The target is a Halanaerobium protein annotated as proteasome lid subunit RPN8/RPN11, and the sequence used here may be just one domain of it.

Target sequence: MAKLILKKEDYQKILEYSLQHKPVEACGIIAGIIDEDAGKYFSTKIYLMENIKNSPEHYLMEPEEQFDVFNDMRENELDFISVFHSHPHSPARPSQEDIEMANYKEAIYLIISLQQEQEDFRAYFIQDEQSEEIEVEVEI

The starting design, a 68-residue minibinder: GLEDMTENQLAQIAFLLIIGIRRRLRGLPPPPAVAGFPTADAMEAQYRRVLPAVKAAREREEREAERQ

Computed backbone of the complex, before any changes:
Amino acid sequence: MAKLILKKEDYQKILEYSLQHKPVEACGIIAGIIDEDAGKYFSTKIYLMENIKNSPEHYLMEPEEQFDVFNDMRENELDFISVFHSHPHSPARPSQEDIEMANYKEAIYLIISLQQEQEDFRAYFIQDEQSEEIEVEVEI
Amino acid sequence: GLEDMTENQLAQIAFLLIIGIRRRLRGLPPPPAVAGFPTADAMEAQYRRVLPAVKAAREREEREAERQ
């Protein structure tokens, strides 16, 4: 089973950014290292990005910003791992729109729910209108 | 064409082109949806056409939402 492994500081950056944006969805990109043989995806760098929809239920990252992020990944020899976004008022499950907008099967889609007091981080591969949950682990 | 597409549809295409550019530079197959562009240069050229279309769609959709 595939596993997303977040450094503790990366987990905290994502959580803090998501909380700061309530009630709006936060979003961004995770870059790092992929061990394909082990099915392990290690975070190295978090790109916190503007949600140009400015919405509690929808997100979109500016394409020019995405292009710049991918250039930075190339310069730093990092792999693209994940797109993340928050659900301020719903569970950490992909909505129908999330499934329809997920258009790259090799990306991990990390969803952070802030619906309840205890945050919930869940990750998925999404393909062909279906989602497969994978394990998320926070590294100490 | 591009002028008939929504901001969301154009942004999805832009993302796949960015992924495709990266994959072709690494000698890997691009996402199938953009595999018709045979080189990273061809994909970048298409991305450069899509980018202003995203902004145009955004402005069009904002004006339609405000026409009340």

The site is a nonpolar stretch of the target that includes L60, P63, F67, F70, F80 and Y104, bordered by charged residues such as K53, E62, E64 and D79. The binder lays its first helix along it, while its second helix covers the area around P63. All the structures and binding effects described here are computed, and nothing has been measured. Each variant is made from the best design so far, the incumbent, and compared with it.

The first edit is Q to K at position 12, in the first helix. The glutamine hydrogen bonds to the backbone of target E100 and rests against M101 and N103. This variant ranks far worse, and the model cannot place it on the target with confidence. Possibly the spot needs a neutral amide that a longer, charged lysine cannot imitate.

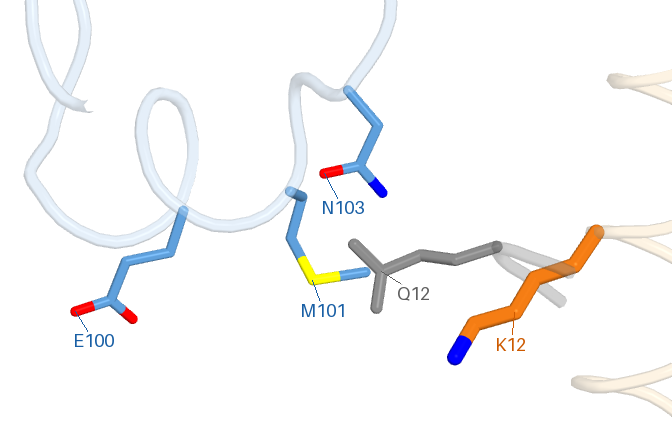
Q to K at position 12, with the old side chain in gray, the new one in orange, and target E100, M101 and N103 in blue. These views use one predicted model apiece and draw its polar contacts as dashes; the text counts only contacts that most of the models share.

The next variant combines Q to K at position 12 with I to V at position 19, where the isoleucine sits among target F70, F80 and Y104. It ranks far lower than the incumbent. The binder shifts, its lysine finds no lasting partner, and its valine reaches only F80 and Y104. Since the lysine is damaging by itself, this says little about valine.

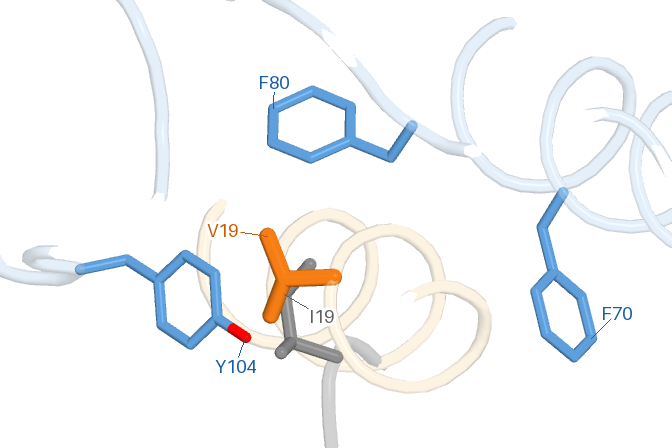
I to V at position 19, beside target F70, F80 and Y104.

A to M at position 11 enlarges a first-helix residue that lies against target L60. By the model, the result is much less likely to bind. No reliable placement emerges, which may mean that the helix sits too close to the target here to fit a methionine.

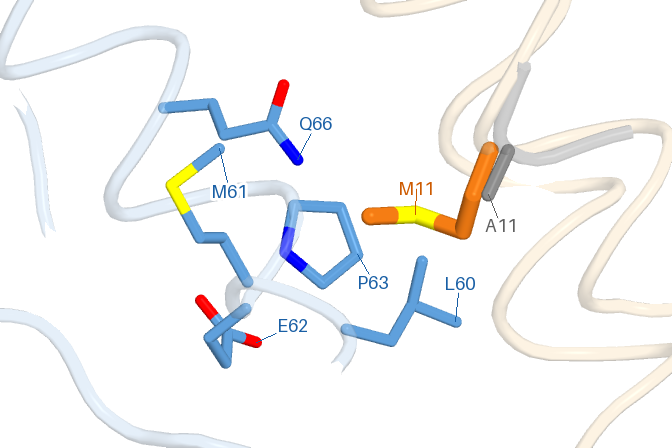
A to M at position 11, with target L60, P63 and Q66 among the residues drawn.

L to Y at position 16 replaces a leucine that touches target N103. The variant is a much poorer predicted binder. The tyrosine holds no consistent contact, and the binder moves, separating its E7 and N8 from target K53. The ring is probably hard to accommodate in the original arrangement.

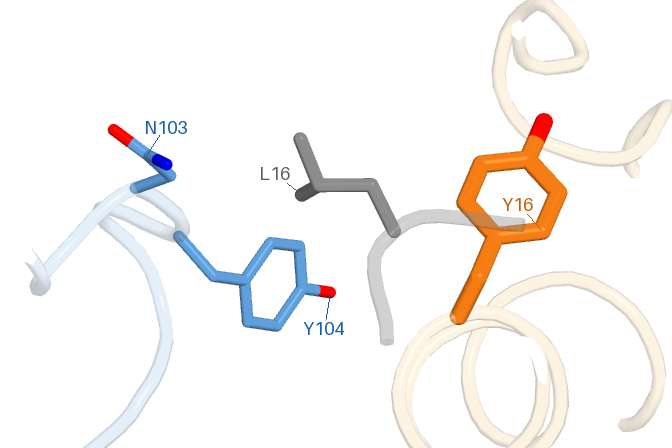
L to Y at position 16, near target N103 and Y104.

Late in the first helix, L to I at position 25 alters a residue that only grazes target R74. This ranks far worse, with no dependable bound structure. So faint a contact does not explain the drop, although isoleucine branches near the backbone and generally suits a helix less well than leucine.

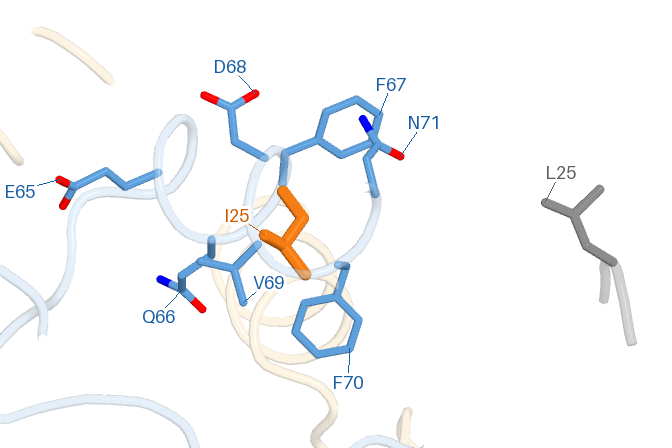
L to I at position 25, with the variant overlaid on the earlier pose and target residues E65 through N71 drawn.

E to S at position 7 removes a glutamate that forms a salt bridge with target K53 and leans on L60. The design ranks much lower. Serine still hydrogen bonds to K53, but it has no charge and does not reach L60. Elsewhere, binder A14 leaves target P63 and binder R58 loses its bridge to E62. A hydrogen bond alone seems a poor substitute for the charge and length of glutamate.

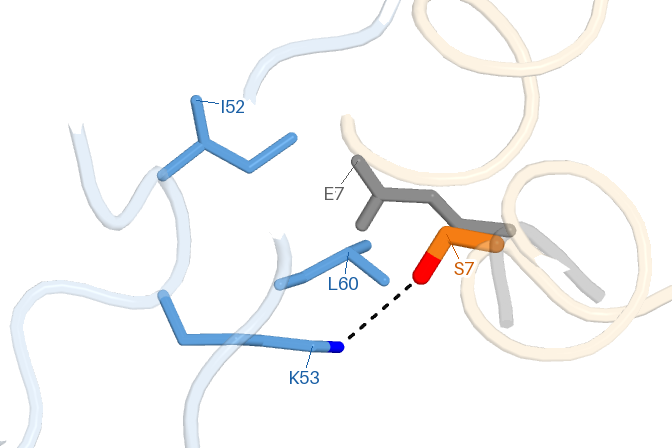
E to S at position 7, with target I52, K53 and L60.

In the second helix, Y to F at position 47 takes the hydroxyl off a tyrosine that hydrogen bonds to the backbone of target P63 and touches F67. This variant ranks far better and becomes the incumbent, so later variants carry F47. The phenylalanine nestles against both P63 and F67, while binder E44 gains contact with target F67 and binder L25 with R74. Burying a hydroxyl means stripping water from it, and the old hydrogen bond may not repay that cost in such a nonpolar spot.

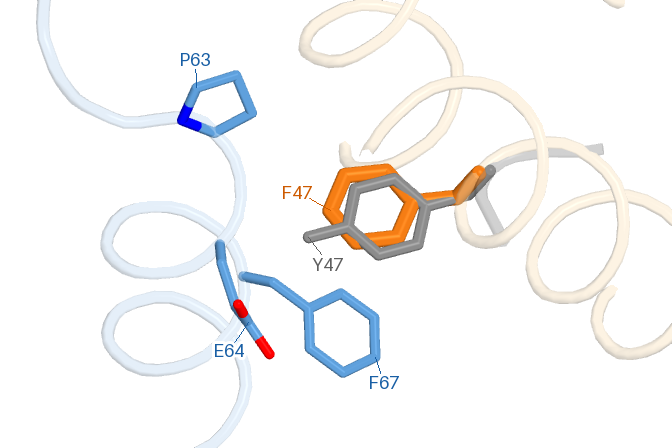
Y to F at position 47, with target P63, E64 and F67.

N to Y at position 8 changes an asparagine that hydrogen bonds to target K53 and touches M101. The outcome is a far poorer predicted binder. Tyrosine meets L60 and M101, but the binder slides, breaking the bridge from its E7 to target K53 and bringing E7 near the similarly charged target E62. The added bulk apparently disrupts the polar pairing at this end of the helix.

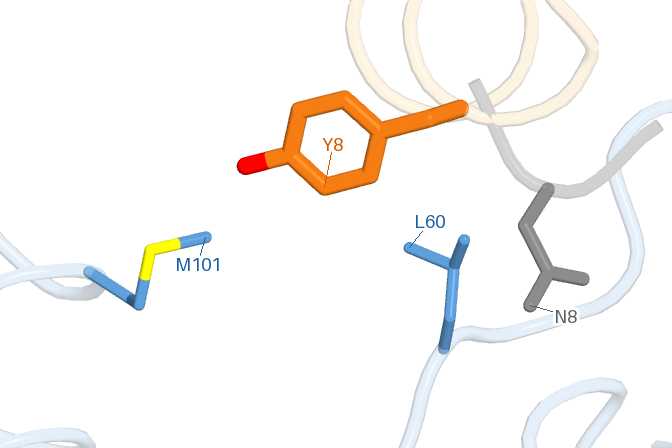
N to Y at position 8 beside target L60 and M101, with the old binder overlaid on the new pose.

L to I at position 51 reshapes a second-helix residue lying against target P63 and E64. It ranks about the same, and the incumbent keeps its leucine. Isoleucine touches the same residues, so either shape appears adequate.

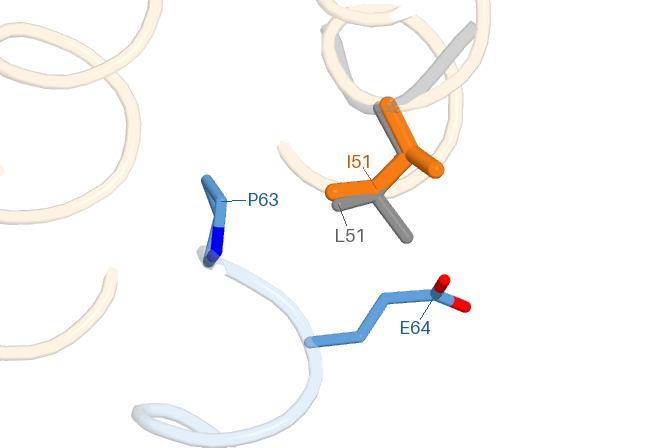
L to I at position 51, next to target P63 and E64.

I to D at position 19 puts an acid where isoleucine meets target F70, F80 and Y104. The model finds this far less likely to bind. Aspartate retains only Y104, the binder shifts, and its F15 comes away from target F70. The likely trouble is a charge placed among aromatic rings that cannot replace the water around it.

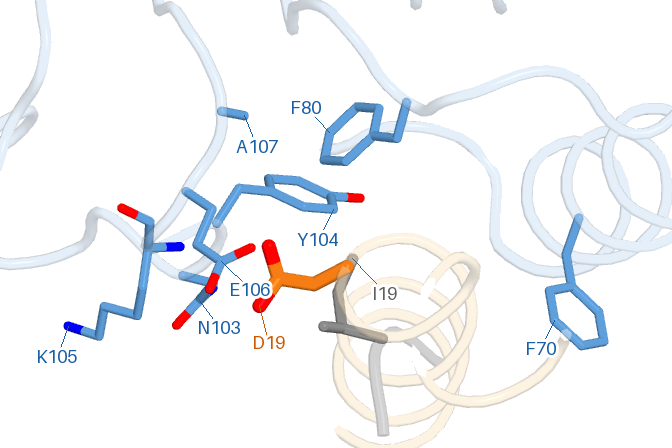
I to D at position 19, with target F70, F80 and N103 through A107.

One variant pairs I to P at position 13 with T to S at position 39. The isoleucine, in the first helix, just brushes target N103, and the threonine is in a loop with no regular target contact. Together they rank far worse, and the model settles on no trustworthy placement. Proline is the natural suspect because it interrupts a helix's backbone hydrogen bonds, but this variant does not separate the edits.

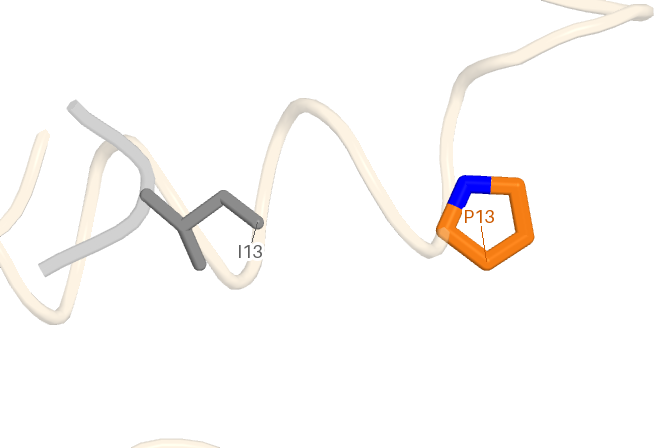
I to P at position 13, overlaid on the earlier pose, with no target residue near enough to draw.

R to L at position 58 replaces a second-helix arginine that forms a salt bridge with target E62. It ranks far lower. Leucine only skims P63 and E64, and the binder repositions, losing first-helix contacts with target K53, L60 and E100. A long polar side chain here may help hold the whole binder in register.

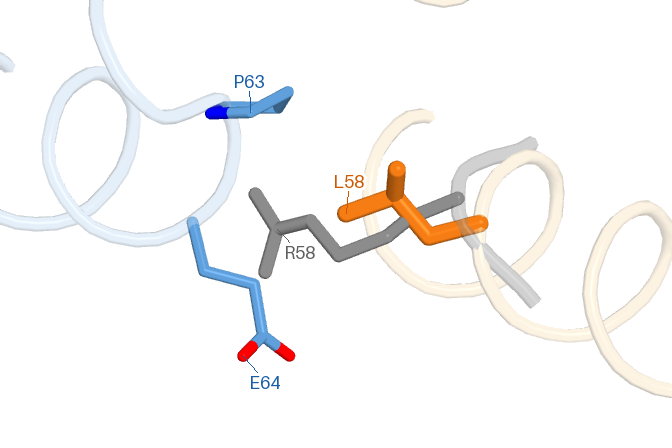
R to L at position 58 near target P63 and E64, with the old binder overlaid on the new pose.

R to D at position 22 comes together with V to F at position 54. The arginine touches target F70, hydrogen bonds to the backbone of L78 and bridges to D79, while the valine touches P63. This is a better predicted binder, and both edits pass into the new incumbent.

Binder D22 stays against F70 and now forms a salt bridge with target R74, so the reversed charge finds a different partner. Binder F54 spreads across target I52, L60 and P63. Other binder residues adjust: R26 takes over the bond to the L78 backbone, N8 gains one to E97, and R23 loses one to Y104. R58 trades E62 for the backbone of target I52, suggesting that its particular salt bridge is dispensable. The gain could come from the new charge pair, the broader nonpolar coverage or both, since neither edit is tried alone.

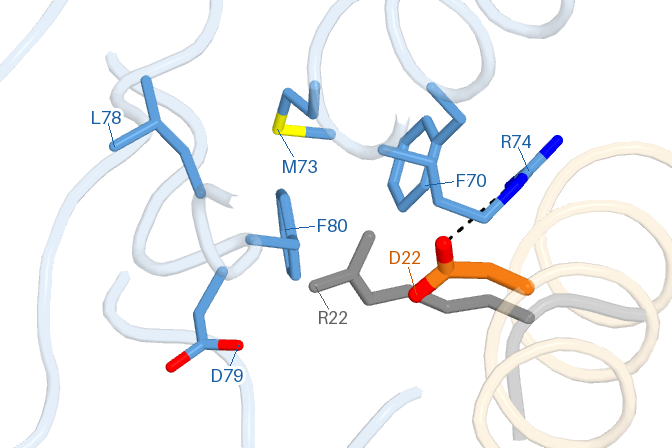
R to D at position 22, with target residues including F70, R74, L78 and D79.

F to L at position 15 swaps out a first-helix ring that contacts target F70 and F80. The ranking is essentially unchanged, and the incumbent stands. Leucine keeps only F70, so a smaller nonpolar residue seems to suffice.

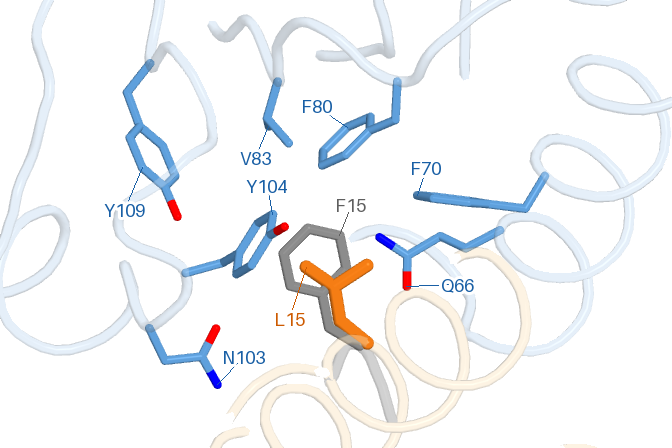
F to L at position 15, among target residues including F70, F80 and Y104.

A to Y at position 14 puts a large ring where alanine touches target P63. By the model, this is about as likely to bind, and it is not carried forward. Tyrosine keeps P63 and adds a hydrogen bond to the backbone of M61, but binder F15 loses target F70 and binder I19 loses F80. The gains and losses may simply cancel.

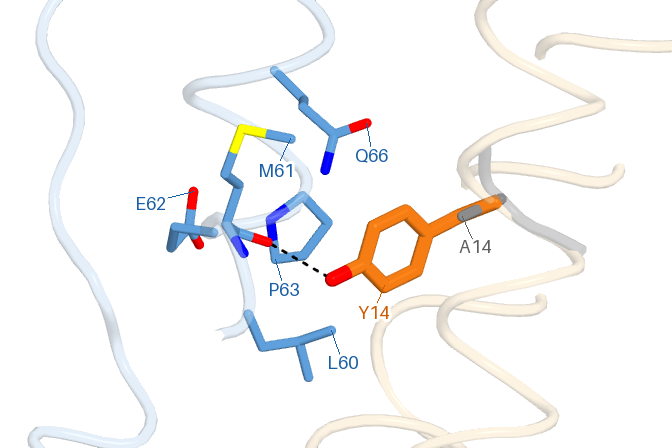
A to Y at position 14, with target L60 through P63 and Q66.

I to V at position 19 now appears with T to S at position 39. The isoleucine contacts target F70, F80 and Y104, while the loop threonine has no stable partner on the target. The variant ranks about level with the incumbent, which stays. Valine holds F70 and Y104 without reaching F80, and serine remains unengaged. This supports reading K12 and P13 as the harmful edits in the earlier pairs.

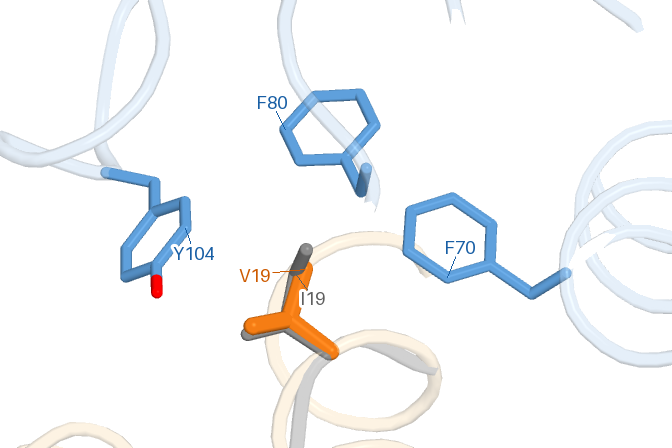
I to V at position 19, facing target F70, F80 and Y104.

R to H at position 26 changes an arginine that lies along target R74, bonds to the L78 backbone and bridges to D79. It ranks neither clearly higher nor lower, and is not adopted. Histidine keeps only the R74 contact, so those polar links probably add little, perhaps because water competes for them.

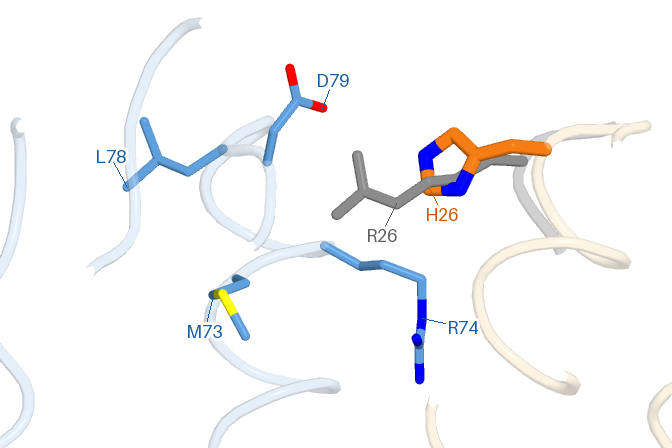
R to H at position 26, with target M73, R74, L78 and D79.

The best design overall therefore carries R to D at position 22, Y to F at position 47 and V to F at position 54. It ranks far better than the start, and its interface is predicted with confidence.

Final sequence: GLEDMTENQLAQIAFLLIIGIDRRLRGLPPPPAVAGFPTADAMEAQFRRVLPAFKAAREREEREAERQ

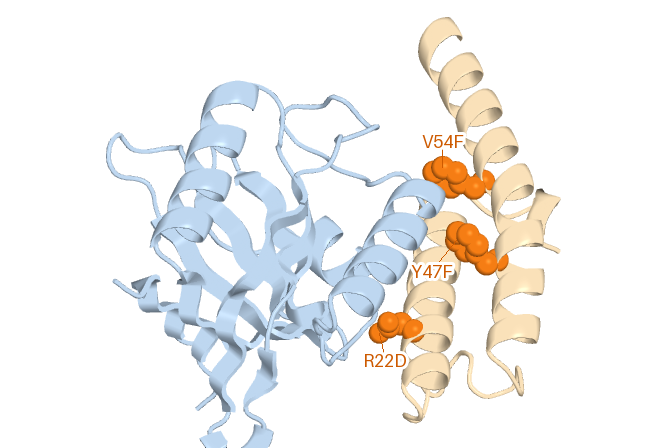
The whole final complex, with the target in pale blue, the binder in pale orange and the side chains that differ from the start as orange spheres.

For this target, the predictions favor a nonpolar core built from both binder helices. In the first, positions 15, 18 and 19 cover the aromatic patch around target F70. Size has some latitude there, with leucine tolerated at 15 and valine at 19, but aspartate at 19 is strongly disfavored. In the second, phenylalanine in place of tyrosine at 47, against target P63 and F67, is the clearest single gain. Phenylalanine at 54 and aspartate at 22 are favored as a pair.

Around that core, the predictions favor keeping the binder's polar anchors: glutamate at 7 and asparagine at 8 for target K53, glutamine at 12 for the backbone near E100, and arginine at 58. Binder positions 14, 26 and 51 accept the substitutions tried without benefit. The edits to avoid are added bulk at 8, 11 or 16, lysine at 12, isoleucine at 25 and, most likely, proline within the first helix.